# A nanobody against a Xanthomonas DUF4189 protein

## The starting design and how it sits

The starting design is a nanobody modelled against a DUF4189 domain-containing protein from Xanthomonas. All structures and binding effects here are inferred by computation, not observed.

Target: MPPDQSAQQQASRPLGKWIKTWGAVAMGEVGLARDYGVSTGKLSKKEAEQDALARCSKNGAANCQVGLAYFNQCVAVGEPQVEGRPDLMGTVSFNGEGSLEKAISSAQAGCEKKNPQNSCKVIYKACTDQVFKKF

Starting nanobody: EVQLVESGGGLVQPGGSLRLSCAASGSIINKYIQAWYRQAPGKGRELVAGINYEGSTIYADSVKGRFTISRDNAKNTLYLQMNSLRPEDTAVYYCAFRDRMISPTSNDPYWGQGTLVTVSS

Computed backbone of the complex, before any changes:
Amino acid sequence: MPPDQSAQQQASRPLGKWIKTWGAVAMGEVGLARDYGVSTGKLSKKEAEQDALARCSKNGAANCQVGLAYFNQCVAVGEPQVEGRPDLMGTVSFNGEGSLEKAISSAQAGCEKKNPQNSCKVIYKACTDQVFKKF
Amino acid sequence: EVQLVESGGGLVQPGGSLRLSCAASGSIINKYIQAWYRQAPGKGRELVAGINYEGSTIYADSVKGRFTISRDNAKNTLYLQMNSLRPEDTAVYYCAFRDRMISPTSNDPYWGQGTLVTVSS
């Protein structure tokens, strides 16, 4: 462990600060398939949601809606499957947690609860990053 | 809040045809993604065909060219025309509707009770 130097040093002037960020996941439909837009590293909820919706729509998906916006945490998305393909009638589970491991397990469990006759697959997992902003 | 009732199943010889119907208790115009699924004894549920509110369709590879999904919005009825039937098409067939306007995290689809199709000599 580095030695404690606080008693012999003045506090340095900070050059900036780390800013917690937002992410979001949006889901839409391309024909009879689902498609997703994901966003990370945004400084506001609104920016994250708008970016996720825009990315979803850019892929040609219709009826894009935000599934989850999340702040300074991890997310996972559980998708029900039928014969190795996304189930058109299934309910997608969006879960945010303080760690990636918890997000994955919550998304898997949430998907299985909402879709008791399906297997479920975690199709997206991510954590937000902090960004450094200079003063 | 919508009820679905399948009909038109039965016993048919290989090469024959059947038309399945799925009558809905309320208006279906521009509200639902609709699909037919089937489940054979001892097997998992399989998507057969789907149609969205804009009329785009998808088919399982095993039925493409033989089955046609369609609907009659005035009669609130979904159809599956099944031609060139094979023994492997034997299954209970279900219709299912998913509301296009419900949030992706709170959508519960409606299911019918199923109609049995048996393809056998």

Numbering is sequential along each chain, not by an antibody scheme. Nanobody Y37, A96, R98, P109 and W111 gather around target M89, while L47 rests on target L88. In CDR2, N52 and I58 meet target L32. In CDR3, R98 forms a salt bridge with target E29, and P104 lies against target F94.

Each variant mutates the nanobody and is compared with the reference, the best design up to that point.

## The CDR2 edge

S to I at position 56 is predicted to be binding-neutral. The serine grazes target L32, whereas isoleucine leans on target G31, apparently to little benefit. The reference stays.

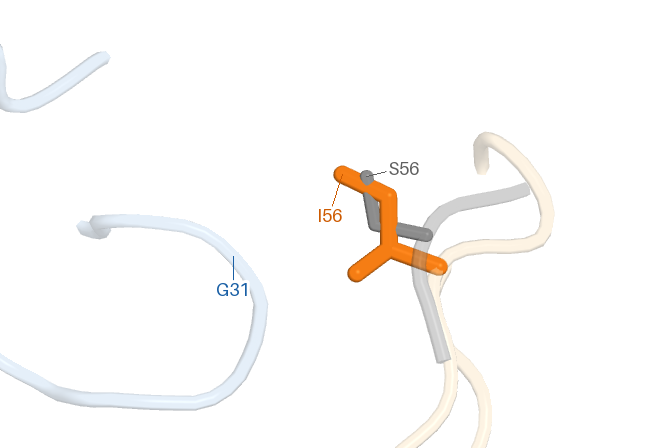
S to I at position 56 beside target G31, with the old side chain gray, the new one orange and target residues blue. These views use one predicted model apiece and draw its polar contacts as dashes; the discussion ignores those that don't recur across predictions.

## CDR3 along the target's strands

With I to T at position 102, predicted binding comes out stronger than for the reference. Isoleucine only brushes target Q65, but threonine packs against target M27, G28 and E29 and hydrogen-bonds to the N63 backbone. Neighboring M101 also gains a backbone hydrogen bond to E29, suggesting that the loop settles closer. This becomes the reference.

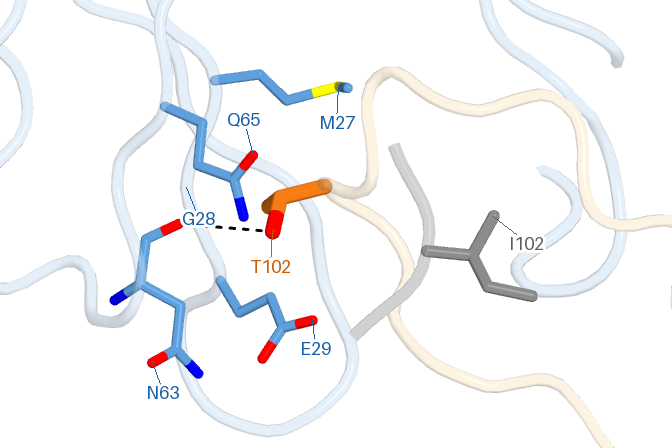
I to T at position 102 near target M27, E29, N63 and Q65, with the old binder laid onto the new pose.

Engineered into the reference, I to V at position 58, T to Y at 102 and P to G at 109 greatly loosen predicted binding. Valine still meets target L32, but tyrosine keeps only target M27, losing the hydrogen bond, and glycine hardly reaches target M89. Either loss could contribute.

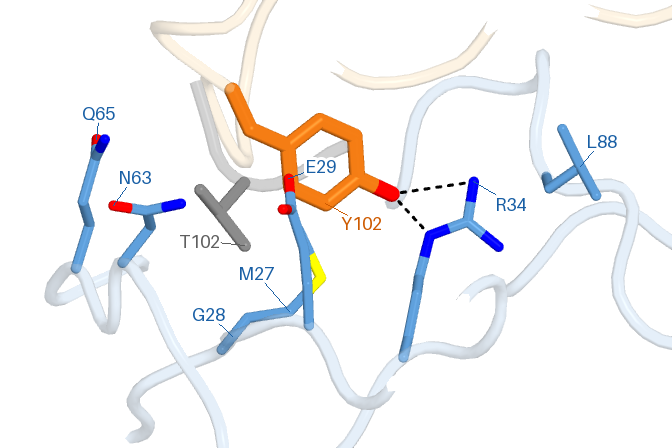
T to Y at position 102 near target M27, G28, E29 and N63.

R to Y at position 98 with R to A at 100 is a large predicted loss for binding. In the reference, R98 hydrogen-bonds to the backbone of target L88 and G90, and R100 to target N63. Without these long hydrogen-bond donors, no reliable binding arrangement emerges.

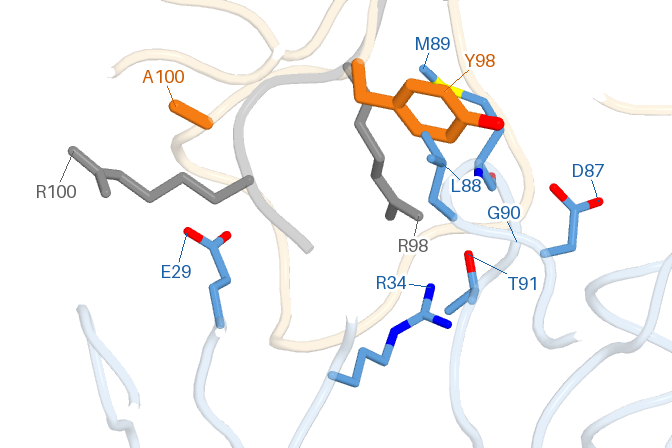
R to Y at position 98 and R to A at 100, laid onto the earlier pose near target E29, L88 and G90.

With T to N at position 102 and P to Y at 109, predicted binding comes out far weaker. The mutations replace contacts with target M27, G28, E29 and N63 in one place and M89 in the other. The complex cannot be modelled confidently, so their effects remain entangled.

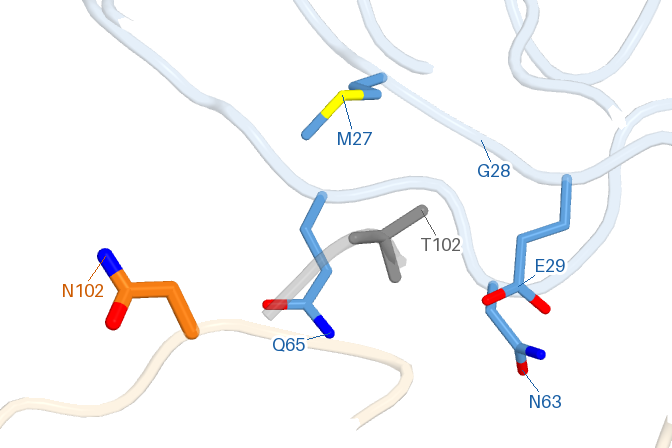
T to N at position 102, laid onto the earlier pose near target M27, E29 and N63.

## The loops around target L32 and M89

Introduced together, N to R at position 52 and F to I at 97 loosen predicted binding. Arginine keeps the hydrogen bond to the target G31 backbone and adds a salt bridge to E29, while position 97 remains marginal. However, nanobody L47 leaves target L88 for V82, and M101 shifts too. The new charge pair may not repay that rearrangement.

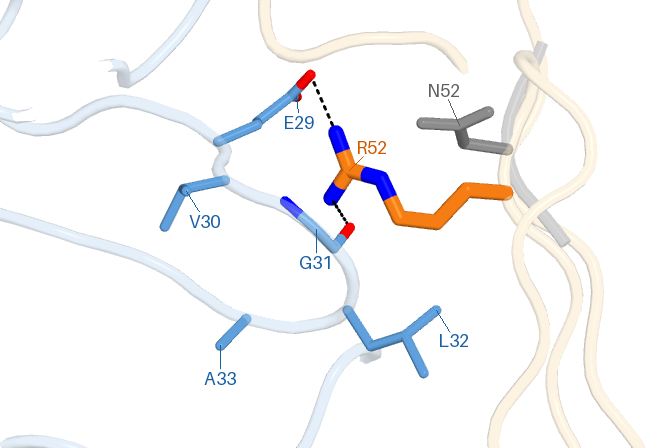
N to R at position 52 near target E29, G31 and L32.

P to S at position 109 is a predicted gain for binding. Serine touches target M89 less than proline does, yet nanobody R98 recovers its starting salt bridge to target E29, and M101 trades E29 and R34 for M27 and N63. Releasing proline's backbone constraint may let CDR3 resettle, though the earlier glycine combination shows that flexibility is no guarantee. The serine is carried forward.

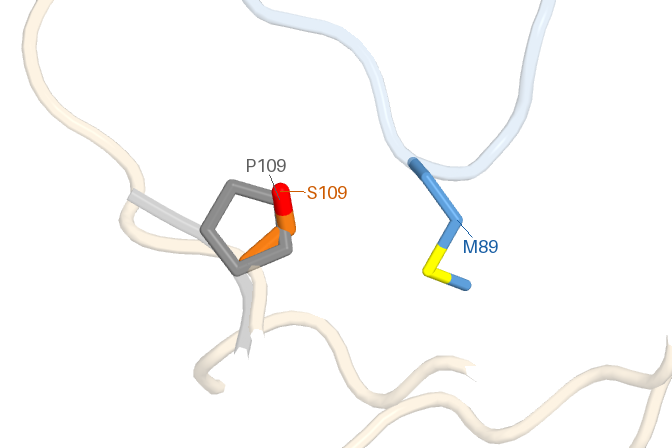
P to S at position 109 beside target M89.

## The length of CDR3 and its surroundings

With T to Q at position 102, predicted binding comes out far weaker. In this reference, the backbone at 102 hydrogen-bonds to target Q65. With glutamine that bond disappears, and nanobody Y37 stops packing against target D87, suggesting a disturbance beyond the loop.

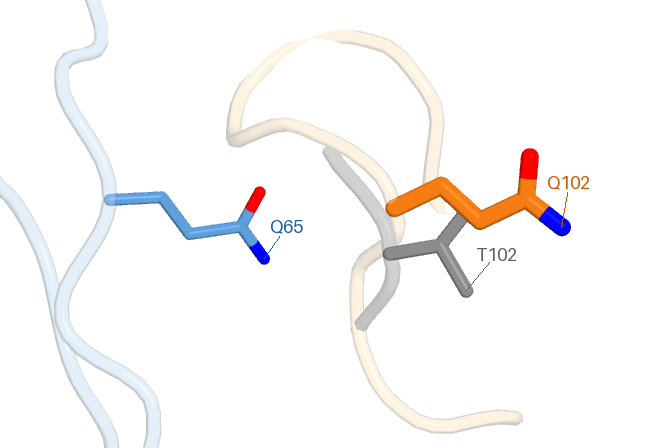
T to Q at position 102 beside target Q65.

Combined in the reference, F to I at position 97, R to H at 98 and N to L at 107 sharply loosen predicted binding. No dependable pose remains. F97 hardly touches the target, and N107 bonds to target T91 through its backbone. Histidine, shorter than arginine and mostly uncharged, is a plausible cause because it would struggle to replace the salt bridge to target E29.

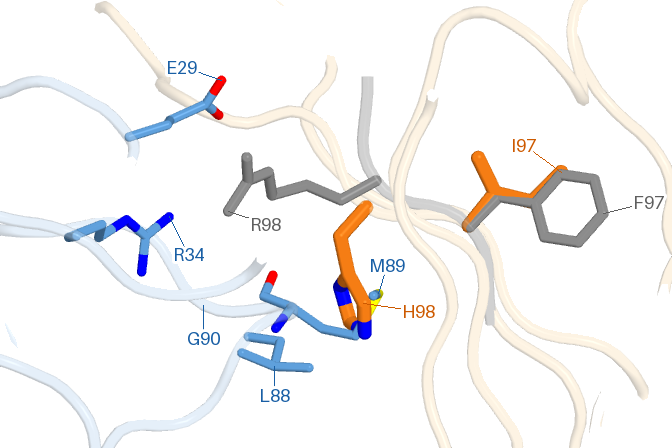
R to H at position 98 and F to I at 97, laid onto the earlier pose near target E29 and M89.

The combination of K to I at position 31, Q to K at 34 and T to G at 105 is a predicted gain. Neither new CDR1 residue holds a steady contact, but nearby Y32 now meets target E29, and I33 gains target L32 and L88. Glycine exchanges threonine's packing on target G67 for a backbone hydrogen bond to target K114. Credit cannot be divided, and all three enter the reference.

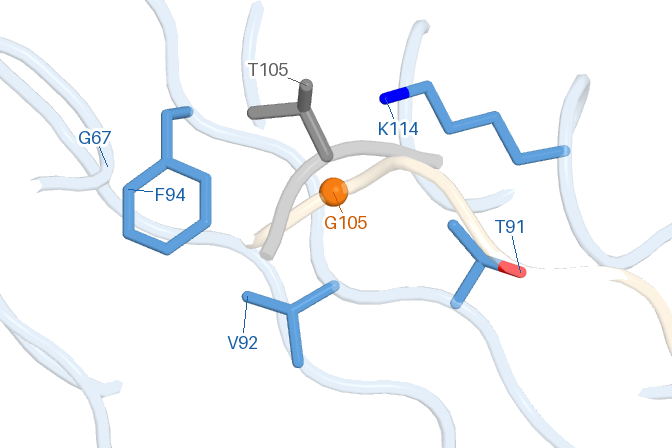
T to G at position 105 near target G67, F94 and K114.

With T to E at position 57, R to Y at 98 and G to Q at 105, predicted binding comes out far weaker. The model finds no convincing placement. T57 only skims target L32, but tyrosine cannot supply the charge that pairs with target E29, and glutamine may disfavor the backbone shape that reaches target K114.

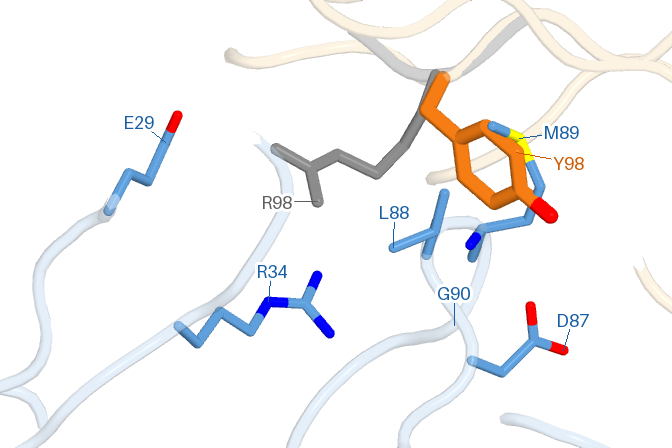
R to Y at position 98, laid onto the earlier pose near target E29, L88 and M89.

Built into the reference, I to W at position 51, R to K at 98 and S to T at 103 greatly loosen predicted binding. The pose is again unresolved. I51 and S103 lie at the fringe, by target L32 and Q65 respectively. Lysine keeps the charge but may not bridge target E29 and the L88 backbone as arginine's branched tip does. The bulky tryptophan could also be responsible.

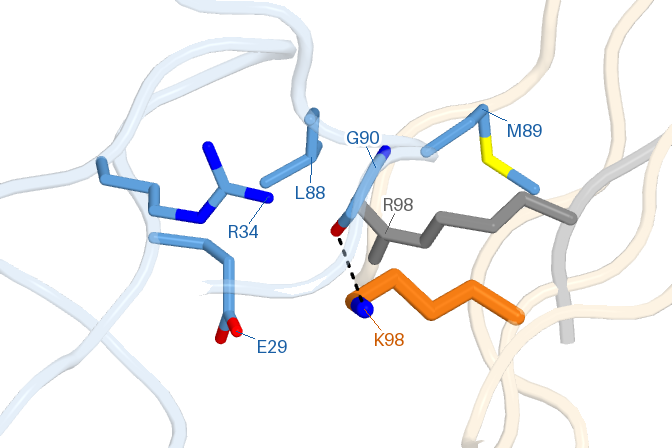
R to K at position 98 near target E29, L88 and M89.

N to Q at position 107 is binding-neutral in the prediction. Asparagine packs against target T91 and hydrogen-bonds to it and to the G90 backbone. Glutamine leaves just a backbone bond to T91, so the other contacts appear dispensable. N107 stays.

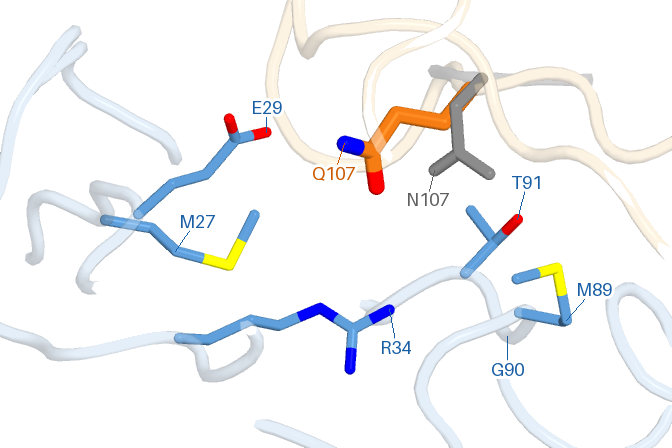
N to Q at position 107 near target G90 and T91.

With S to V at position 109, predicted binding comes out weaker. Both residues pack against target M89, and nanobody R45 even gains a hydrogen bond to target Q117. These contacts do not explain the decline.

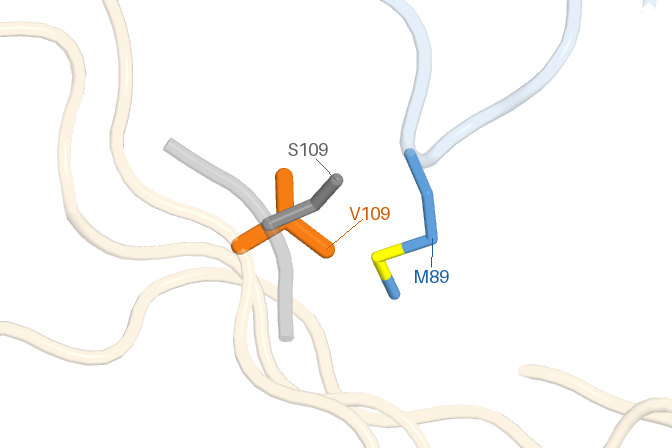
S to V at position 109 beside target M89.

## The face from target L32 to Q65

Placed in the reference, I to Q at position 33 and N to T at 52 strongly loosen predicted binding. No trustworthy pose results. I33 lies against target L32, L88 and M89, a greasy patch probably ill-suited to glutamine, and threonine may miss asparagine's hydrogen bond to the target G31 backbone.

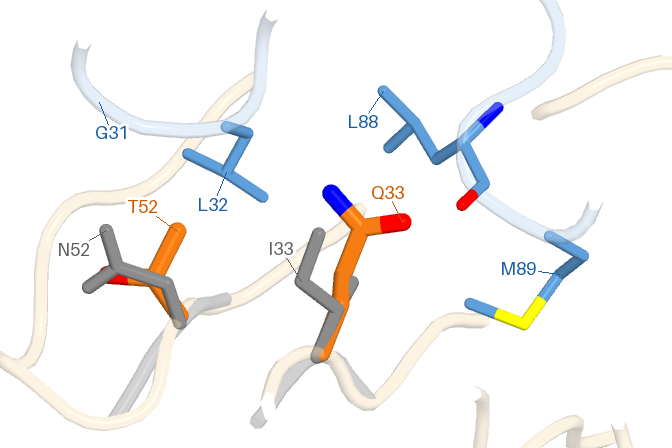
I to Q at position 33 and N to T at 52, laid onto the earlier pose near target G31, L32, L88 and M89.

N to R at position 52 with S to A at 109 is a large predicted loss. Alanine still meets target M89, but arginine only rests on target G31, losing the hydrogen bond and the L32 contact. Nanobody L47 leaves target L88, as in the earlier R52 variant, which casts suspicion on the arginine.

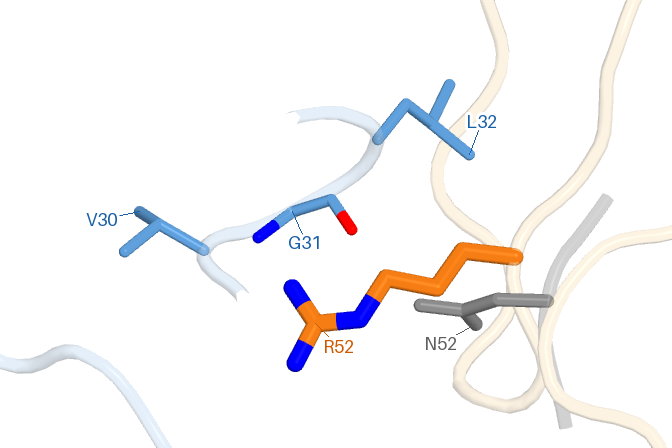
N to R at position 52 near target V30, G31 and L32.

With I to S at position 29 and T to R at 102, predicted binding comes out stronger. Neither residue at 29 steadily contacts the target. Threonine at 102 by now only grazes target Q65, and arginine restores the backbone hydrogen bond, suggesting an effect on loop placement rather than charge pairing. Both mutations are kept, their separate effects unknown.

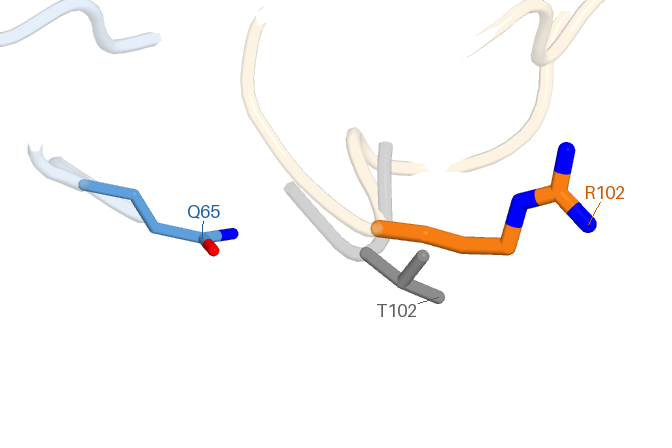
T to R at position 102 beside target Q65.

Engineered into the reference, G to L at position 50 drastically loosens predicted binding. Glycine sits just within reach of target L32 and L88. With leucine no credible pose is found, probably because there is no room for its side chain.

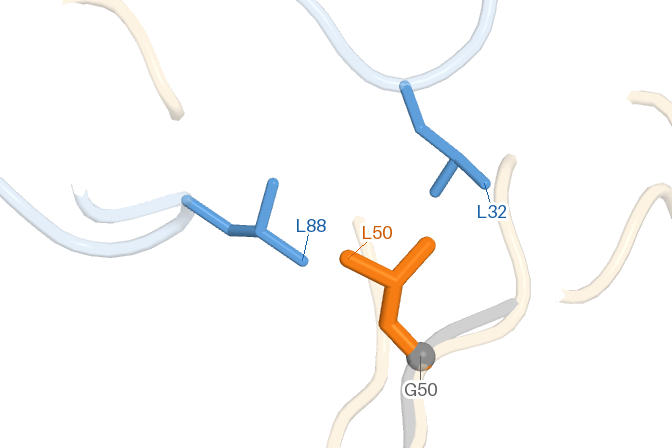
G to L at position 50, laid onto the earlier pose near target L32 and L88.

## The final design

The best design differs from the start by S29, I31, K34, R102, G105 and S109. It is predicted to bind far better, with a confidently modelled interface.

Final nanobody: EVQLVESGGGLVQPGGSLRLSCAASGSISNIYIKAWYRQAPGKGRELVAGINYEGSTIYADSVKGRFTISRDNAKNTLYLQMNSLRPEDTAVYYCAFRDRMRSPGSNDSYWGQGTLVTVSS

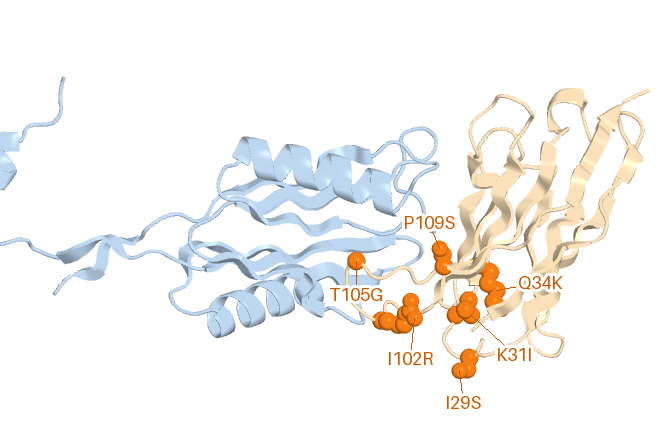
The final complex, with the target pale blue, the nanobody pale orange and the side chains that differ from the start as orange spheres.

## What this target wants from a binder

The predictions favor hydrophobic cover over target L32, L88 and M89, supplied by nanobody I33, L47, I58, A96 and W111, with Y37 also hydrogen-bonding to target D87. They favor arginine at 98, linking target E29 to the L88 backbone, and asparagine at 52, bonding to the target G31 backbone. Every variant replacing either fares worse, although each also carries other mutations.

In CDR3, they favor backbone hydrogen bonds from M101 and R102 to the target's E29, N63 and Q65 region, with P104 against target F94. Position 102 follows no simple size rule: threonine and, alongside S29, arginine do well, while glutamine does poorly. Serine, which ends up hydrogen-bonded to the target M89 backbone, is preferred at 109 over proline or valine. Glycine at 105 has support only in combination.

Positions 56 and 107 tolerate the mutations tried. The predictions argue against bulk at 50, and against adding a salt bridge at the expense of the packing on target L88.